User: The target is immunity protein 22 of a polymorphic toxin system, from Bacillales: MAIYYFLFEAIPHEDNPERKEYSGAFVNCWVNSSDVNFALKSATSYVNDQGWEIIDVDEQNIVNRERYEEDDELEESLDCFDQAVNLGISAIFYTWPYDD

The starting binder is an antibody Fv: VH: QVQLQQSDAELVKPGASVKISCKASGYDFTIFSMHWVKQKPEQGLEWIGYISFSFGEAKYNEKFKGKATLTADKSSSTAYMQLNSLTSEDSAVYFCKMGYLSYWGQGTTLTVSS VL: DIVMTQSQKFMSTSLGNRVSVTCKASQNVDDFLAWFQQKPGQSPKTLIYSATIRNSGVPDRFTGSGSGTDFTLTINNVQSEDLAEYFCQQFNDSTRTFGGGTKLEIK

This is the structural model for those sequences.
């Protein structure tokens, strides 16, 4: 078992209410899995269930807790890492508005 | 608007090194990665790797390990690719690419000639 | 690495025709596939992402289809500005790979 980290680029589904304000998001996703393919499928399903369509897999790595422990700017990411260890999956969405 | 501005074309001799820059502007997208792609004339595209602004860590296509070194300066929103021990096989156009809606830099032409 | 194969390197057609550019992945990439257009002397532009979704500003005569290992970019009512090279790219992981490209010529 390992913690897989994915950074996705995503757009809101047509029926997602957030499409009124946001044109896209980067989604940080941590998945506890024995296999990268299962991890990616789990992460993809999780993001799709939130009403977002993945259009790019920007980063993919196996990560450990030490990567997050020495940087106060990574406190939220560390919490999500620990949540994935305990509950199987976690994510952080960074959304942005439409260009004018 | 997001724009990726690459440094100017380079003409260099075999054995030298070169450092190509890619500056992002528009929004502050330094929370994600900058990818680099090589395109040789009349040939396909090859993915070189990425540099994560968030973690300061690079991931490389195995083919380019030792050839390319990817770095970033988060404060200036600028990514760099250094190519070492240049040969004629390194002559190509090199693109940076930022993942949001697939923004591409304009390309930097590298010519390695004796 | 996931090998992306575009079996036709060159295609030639006439204005108004329909053409199909194919792309085959060496293993399942689900719908994590993009299509790019590159006109001579220009950077690539994204036409289609997630196999079927048109990028903003892309005419509806461009259509992506397929999933898994077999993908098609279809151009209906070909216009003169469609003179370009077209390639697929998989992004099922961060180790992206590109097809070899298909050059479209217009008679």
């Amino acid at each position: 078992m390992a913690i897989y980290y994915f950074l996705f680029e995503a757009i809101p589904h047509e029926d997602n209410p957030e499409r009124k304000e946001y044109s896209g998001a980067f989604v940080n996703c941590w998945v506890n899995s024995s296999d990268v393919n299962f991890a990616l499928k789990s992460a993809t399903s999780y993001v799709n269930d939130q009403g977002w369509e993945i259009i790019d897999v920007d980063e993919q790595n196996i990560v450990n807790r030490e990567r997050y422990e020495e940087d106060d700017e990574l406190e939220e990411s560390l919490d999500c890492f620990d949540q994935a260890v305990n509950l199987g999956i976690s994510a952080i969405f960074y959304t942005w508005p439409y260009d004018d | 608007q997001v724009q990726l501005q690459q440094s100017d074309a380079e003409l260099v001799k075999p054995g030298a090194s070169v450092k190509i820059s890619c500056k992002a502007s528009g929004y502050d997208f330094t929370i994600f990665s900058m990818h680099w792609v090589k395109q040789k004339p009349e040939q396909g595209l090859e993915w070189i790797g990425y540099i994560s602004f968030s973690f300061g860590e690079a991931k490389y296509n195995e083919k380019f390990k030792g050839k390319a070194t990817l770095t970033a300066d988060k404060s200036s929103s600028t990514a760099y690719m250094q190519l070492n021990s240049l040969t004629s096989e390194d002559s190509a156009v090199y693109f940076c690419k930022m993942g949001y809606l697939s923004y591409w830099g304009q390309g930097t032409t590298l010519t390695v000639s004796s | 690495d996931i090998v992306m194969t575009q079996s036709q390197k060159f295609m030639s057609t006439s204005l108004g025709n329909r053409v199909s550019v194919t792309c085959k992945a060496s293993q399942n990439v689900d719908d994590f596939l993009a299509w790019f257009q590159q006109k001579p002397g220009q950077s690539p532009k994204t036409l289609i992402y997630s196999a079927t979704i048109r990028n903003s500003g892309v005419p509806d005569r461009f259509t992506g289809s397929g999933s898994g290992t077999d993908f098609t970019l279809t151009i209906n009512n070909v216009q003169s500005e469609d003179l370009a090279e077209y390639f697929c790219q998989q992004f099922n992981d961060s180790t992206r790979t590109f097809g070899g490209g298909t050059k479209l010529e217009i008679k």

Where does it sit?

Model: It covers the target's acidic strand from Glu53 to Asn61, a hydrophobic patch including Phe26, Tyr94 and Trp96, and a cluster of Tyr5, Arg67, Tyr68 and Leu74. Binder residues are marked HC (heavy chain) or LC (light chain), numbered sequentially along each chain; unmarked residues are the target's. All structures and binding effects here are computed and would need experiments to confirm them.

User: What does HC Leu101Arg/LC Tyr49Phe do?

Model: HC Leu101, in CDR-H3, only grazes Glu9 and Ile55, while framework LC Tyr49 rests on Ile55. The candidate ranks better and becomes the incumbent. The arginine makes a backbone hydrogen bond to Glu9, and the phenylalanine still covers Ile55. A positive charge plausibly suits this acidic surface, but either mutation could be responsible.

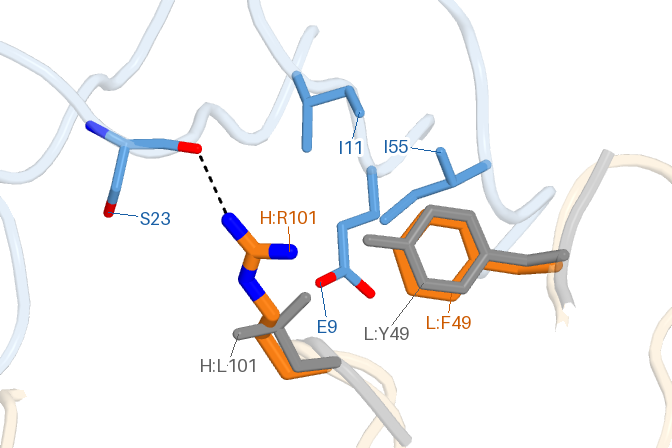
HC Leu101Arg/LC Tyr49Phe near Glu9, Ile11 and Ile55, with old side chains gray, new ones orange and target residues blue. Dashes in these pictures mark polar contacts in a single prediction; only those that persist from model to model count as bonds in the text.

User: And HC Tyr100Leu/LC Phe91Leu?

Model: HC Tyr100, in CDR-H3, packs against Trp96 and hydrogen-bonds to it; LC Phe91, in CDR-L3, lies across Ile55, Asp56 and Val57. The pair is predicted to be neutral, so the incumbent stays. HC Leu100 settles against Ile55 and Asp56 and makes a backbone bond to Glu9, while LC Leu91 hardly reaches Asp56. The new contacts may offset the losses, which include HC Lys97's salt bridge to Asp56.

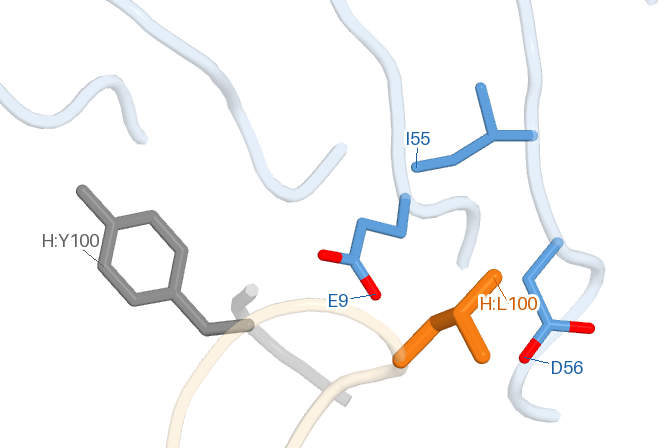
HC Tyr100Leu near Glu9, Ile55 and Asp56, with the old binder overlaid on the new pose.

User: What about LC Phe91Leu alone?

Model: This removes the ring from Ile55, Asp56 and Val57 while keeping HC Tyr100. It scores below the incumbent, and the model finds no reliable placement for it. Leucine may cover too little of the strand in this setting.

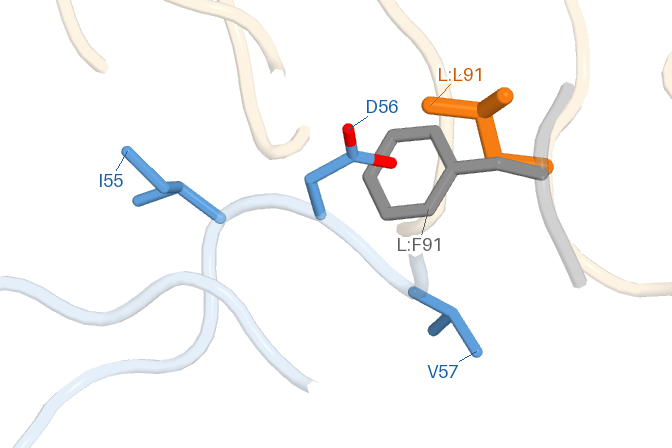
LC Phe91Leu beside Ile55, Asp56 and Val57.

User: How does HC Ser52Thr/HC Lys59Arg fare?

Model: In CDR-H2, the serine hydrogen-bonds to Glu59 and the lysine to the Gln60 backbone. The candidate ranks far worse, with no trustworthy pose. Both replacements keep the chemistry but add bulk, so crowding at either site is possible.

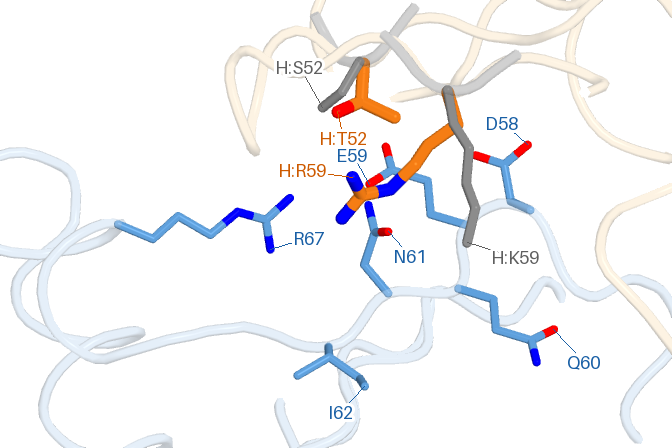
HC Ser52Thr/HC Lys59Arg overlaid on the earlier pose, near Glu59, Gln60 and Asn61.

User: Does LC Asn92Gln matter?

Model: This CDR-L3 asparagine just brushes Leu40 and Gln60. The candidate scores level with the incumbent, which stays. Glutamine is equally peripheral, probably explaining the tie, although LC Ser94 gains contact with Gln60.

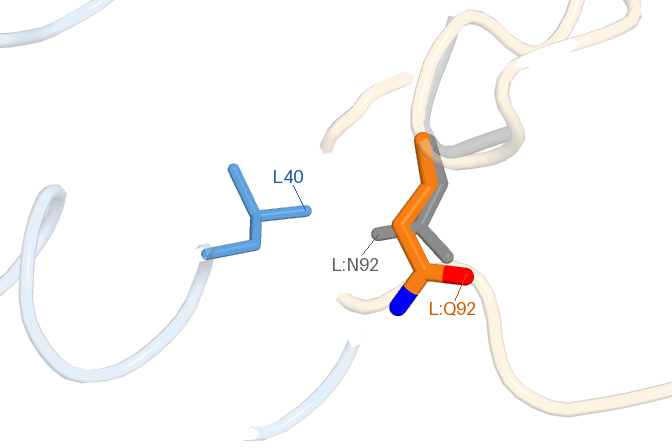
LC Asn92Gln near Leu40.

User: What happens with HC Arg101Met/LC Phe49Val?

Model: HC Arg101 has the backbone bond to Glu9, and LC Phe49 covers Ile55. By the model, this candidate is much less likely to bind, and its placement is uncertain. Losing the positive charge, the ring's reach, or both could explain that.

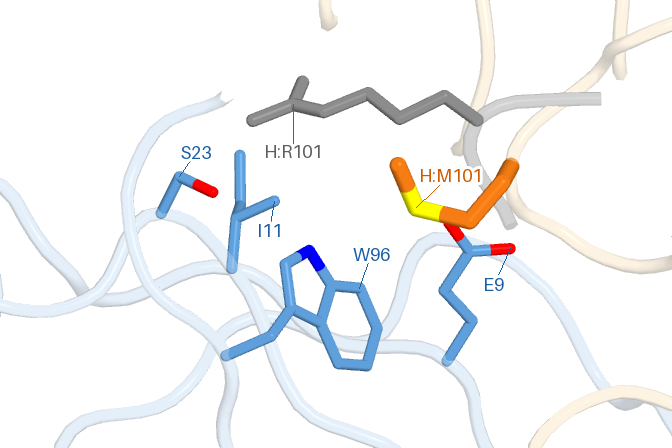
HC Arg101Met overlaid on the earlier pose, near Glu9, Ile11 and Trp96.

User: And HC Ser33Asp/LC Phe91Ile?

Model: HC Ser33, in CDR-H1, hydrogen-bonds to Asp58 and Glu59; LC Phe91 spans Ile55 to Val57. The pair is predicted to be strongly deleterious, and no dependable pose emerges. Aspartate would face those carboxylates and likely be repelled, though losing the ring may also contribute.

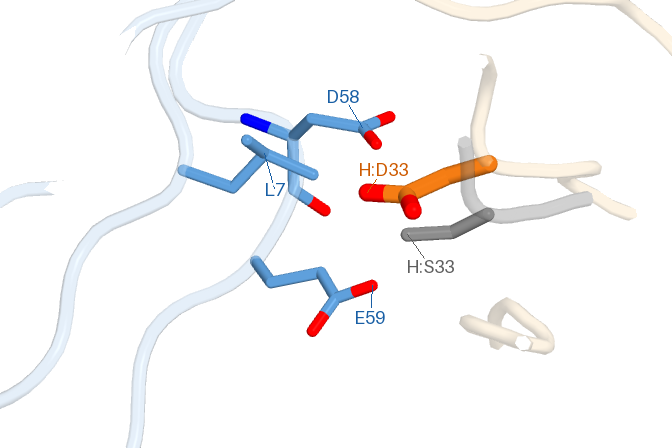
HC Ser33Asp overlaid on the earlier pose, near Leu7, Asp58 and Glu59.

User: What about HC Ser54Gln?

Model: This CDR-H2 serine has no consistent contact with the target. The candidate ranks far better and is the new incumbent. Glutamine hydrogen-bonds to Tyr5 and Asn28, so its longer polar side chain apparently bridges a gap that serine cannot. HC Arg101 also gains packing on Trp96, while HC Ser33 and HC His35 give up hydrogen bonding to Asp58's side chain.

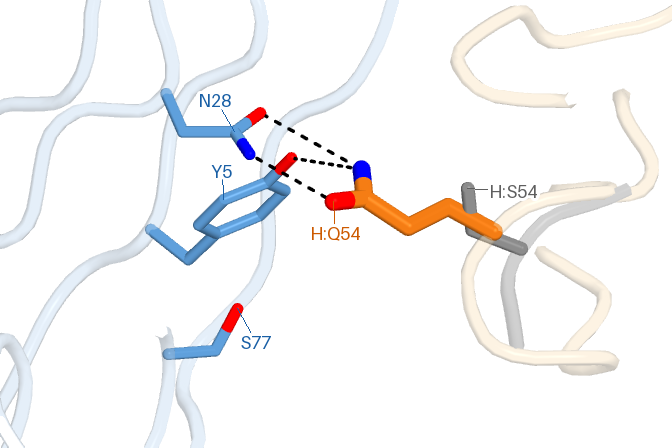
HC Ser54Gln with Tyr5, Asn28 and Ser77.

User: How about HC Phe32His/LC Phe91Val?

Model: HC Phe32, in CDR-H1, leans on Phe26, and LC Phe91 on Ile55 to Val57. The result scores far below the incumbent. Histidine still meets Phe26, but valine scarcely reaches Asp56 and Val57. Hydrogen bonds to Asp58 return, while the Asp56 salt bridge of HC Lys97 and LC Ser50's bond to the Ile54 backbone disappear. A looser hold on the strand is plausible, but histidine may share the blame.

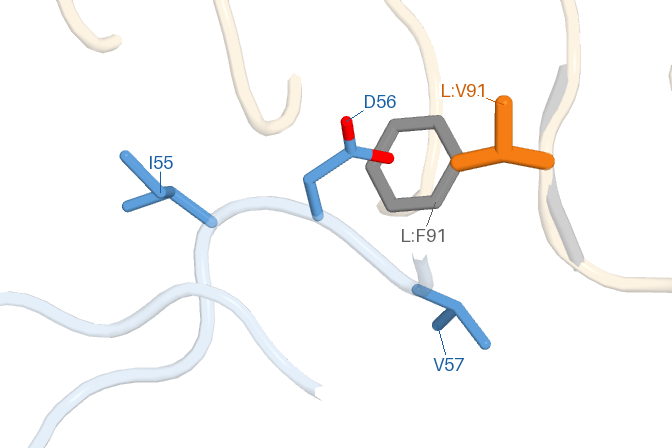
LC Phe91Val beside Ile55, Asp56 and Val57.

User: And LC Phe91Leu alone, now that HC Gln54 is present?

Model: The ring still lies over Ile55 to Val57. The candidate is predicted to bind much worse. Leucine only skims Asp56 and Val57, and packing on Asp58, Trp96 and Ile11 is lost elsewhere, suggesting that the ring helps seat this incumbent.

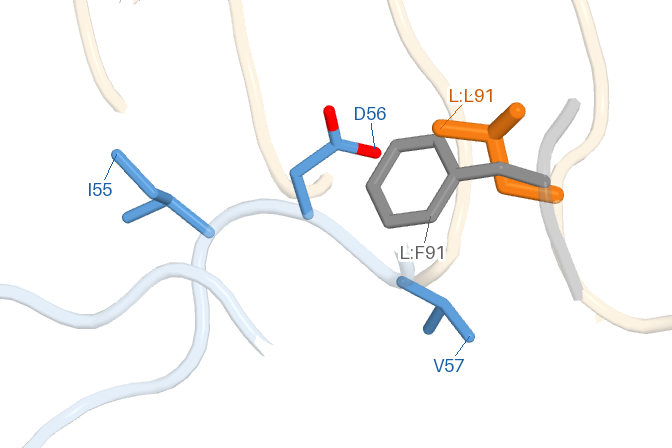
LC Phe91Leu with Ile55, Asp56 and Val57.

User: What does HC Tyr100Leu do by itself?

Model: The tyrosine now packs against Phe26 and Trp96. Its replacement ranks far worse. Leucine touches the same residues, and only LC Ser94's contact with Gln60 goes, so the contacts explain little. In this pose, a flat ring may fit the aromatic patch better.

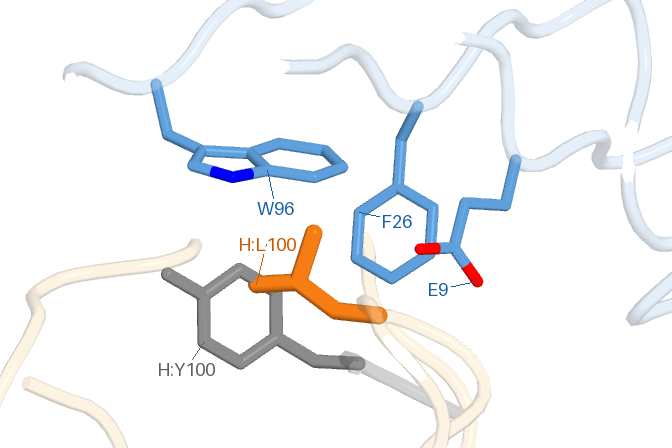
HC Tyr100Leu near Glu9, Phe26 and Trp96.

User: And HC Tyr100Leu/LC Phe49Tyr?

Model: The original rings sit on Phe26 and Trp96, and on Ile55, respectively. This pair is predicted to be strongly deleterious. Leucine contacts Glu9 and Phe26 but leaves Trp96, and HC Arg101 loses a salt bridge to Asp99. LC Tyr49 still covers Ile55, yet does not compensate for the leucine.

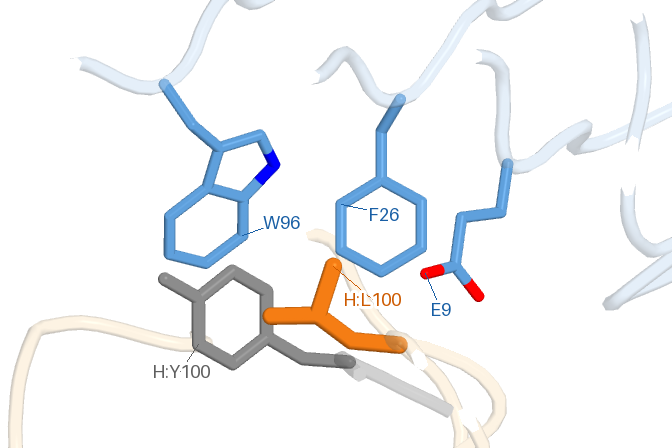
HC Tyr100Leu with Glu9, Phe26 and Trp96.

User: What of HC Phe32Ile/HC Ser33Lys?

Model: These neighbors rest against Phe26 and Glu59, respectively. The model makes this candidate far less likely to bind and cannot place it reliably. Lysine complements the local charge but may be too long for serine's space; the isoleucine could also be at fault.

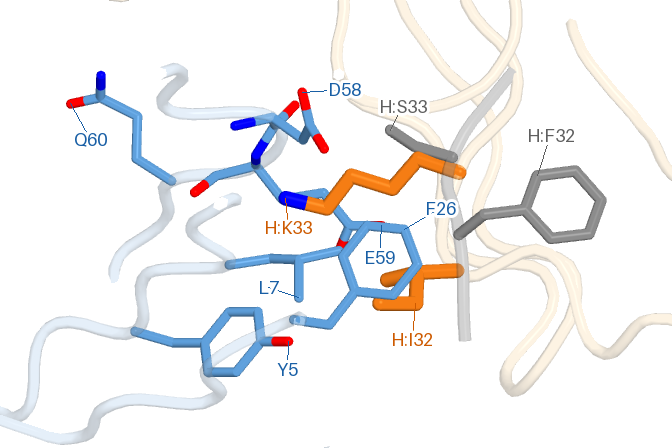
HC Phe32Ile/HC Ser33Lys overlaid on the earlier pose, near Phe26, Asp58 and Glu59.

User: How does HC Ile31Leu/HC Tyr50Asn compare?

Model: HC Ile31, in CDR-H1, touches Phe26 and Tyr94. HC Tyr50, in CDR-H2, packs against Glu59 and hydrogen-bonds to the Gln60 backbone. The candidate scores far below the incumbent. Leucine keeps Tyr94 but loses Phe26, and asparagine trades the tyrosine's contacts for a bond to the Asp58 backbone. Reduced packing at either site probably costs more than that bond returns.

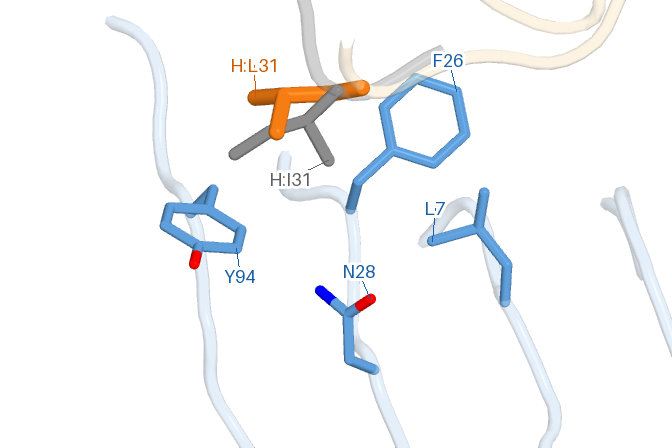
HC Ile31Leu near Leu7, Phe26 and Tyr94.

User: And HC His35Gln/HC Phe55Leu?

Model: HC His35, in CDR-H1, packs against Asp58 and bonds to its backbone. HC Phe55, in CDR-H2, nestles among Tyr5, Arg67, Tyr68 and Leu74. The pair is predicted to bind much worse. Glutamine hydrogen-bonds to Asp58 without the packing, and leucine keeps only Tyr5 and Tyr68. New polar contacts elsewhere, including HC Gln54 with Ser77, apparently cannot make up for the lost rings.

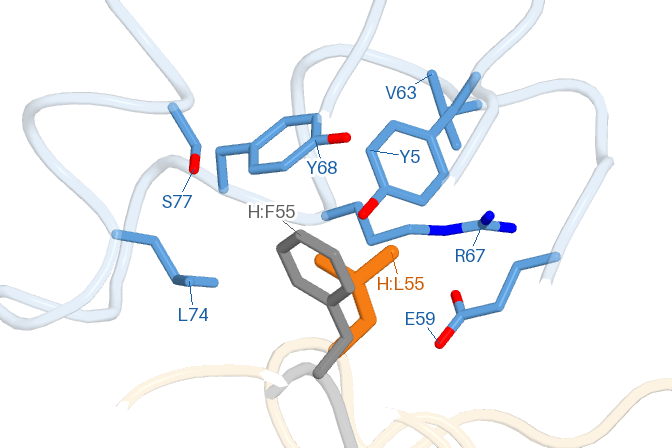
HC Phe55Leu among Tyr5, Arg67, Tyr68 and Leu74.

User: What about HC Phe32Gly/LC Phe91Leu?

Model: This removes the rings contacting Phe26 and the stretch from Ile55 to Val57. The candidate ranks better and takes over as incumbent. Both new residues touch the target only lightly. HC Ser33 and HC His35 regain hydrogen bonds to Asp58, though the histidine's packing and HC Lys97's salt bridge go. Since LC Phe91Leu alone ranks far worse on the same background, glycine changes the picture, perhaps by letting CDR-H1 settle against Asp58. Its effect alone is unknown.

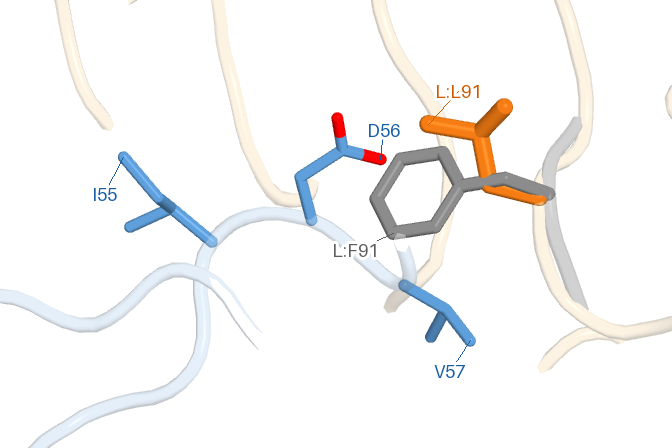
LC Phe91Leu next to Ile55, Asp56 and Val57.

User: And HC Phe55Tyr/LC Leu91Tyr?

Model: HC Phe55 packs against Tyr5, Tyr68 and Leu74, with a backbone bond to Arg67; LC Leu91 grazes Asp56, Val57 and Gln60. The candidate ranks far worse. HC Tyr55 stays in the cluster, while LC Tyr91 covers Ile55 to Val57 and bonds to the Ile55 backbone. The Asp56 salt bridge returns, although LC Ser50 loses its packing on Ile55. These contacts do not explain the drop; burying either hydroxyl might be costly.

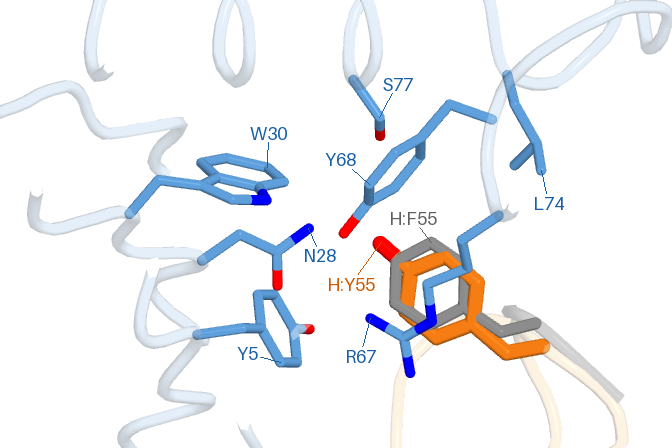
HC Phe55Tyr among Tyr5, Arg67, Tyr68 and Leu74.

User: Which design comes out best?

Model: It carries HC Phe32Gly/HC Ser54Gln/HC Leu101Arg/LC Tyr49Phe/LC Phe91Leu, ranks far better than the start, and has a confidently predicted interface: VH: QVQLQQSDAELVKPGASVKISCKASGYDFTIGSMHWVKQKPEQGLEWIGYISFQFGEAKYNEKFKGKATLTADKSSSTAYMQLNSLTSEDSAVYFCKMGYRSYWGQGTTLTVSS VL: DIVMTQSQKFMSTSLGNRVSVTCKASQNVDDFLAWFQQKPGQSPKTLIFSATIRNSGVPDRFTGSGSGTDFTLTINNVQSEDLAEYFCQQLNDSTRTFGGGTKLEIK

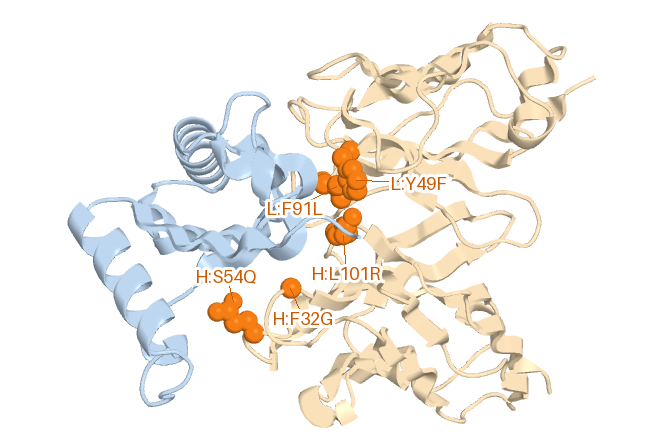
The final complex, with the target pale blue, the binder pale orange and side chains that differ from the start as orange spheres.

User: So what does this target want from a binder?

Model: The predictions favor polar partners along the acidic strand: HC Ser33 and HC His35 at Asp58, HC Ser52 at Glu59, and HC Tyr50 and HC Lys59 at the Gln60 backbone. HC Gln54, reaching Asn28, is the clearest single gain. Charges pair up as HC Arg101 with Asp99 and HC Glu57 with Arg67.

They also favor hydrophobic cover: HC Ile31 on Leu7, Phe26 and Tyr94, HC Tyr100 on Phe26 and Trp96, HC Phe55 among Tyr5, Tyr68 and Leu74, and LC Phe49 on Ile55.

They disfavor charge at HC 33, extra bulk at HC 52 and HC 59, and replacing the rings at HC 50 or HC 55, though that evidence comes from paired mutations. Shrinking HC Tyr100 or LC Phe91 alone is also disfavored. Yet leucine at LC 91 is favored alongside HC Gly32, so judge positions together, and do not assume that more contacts mean better predicted binding.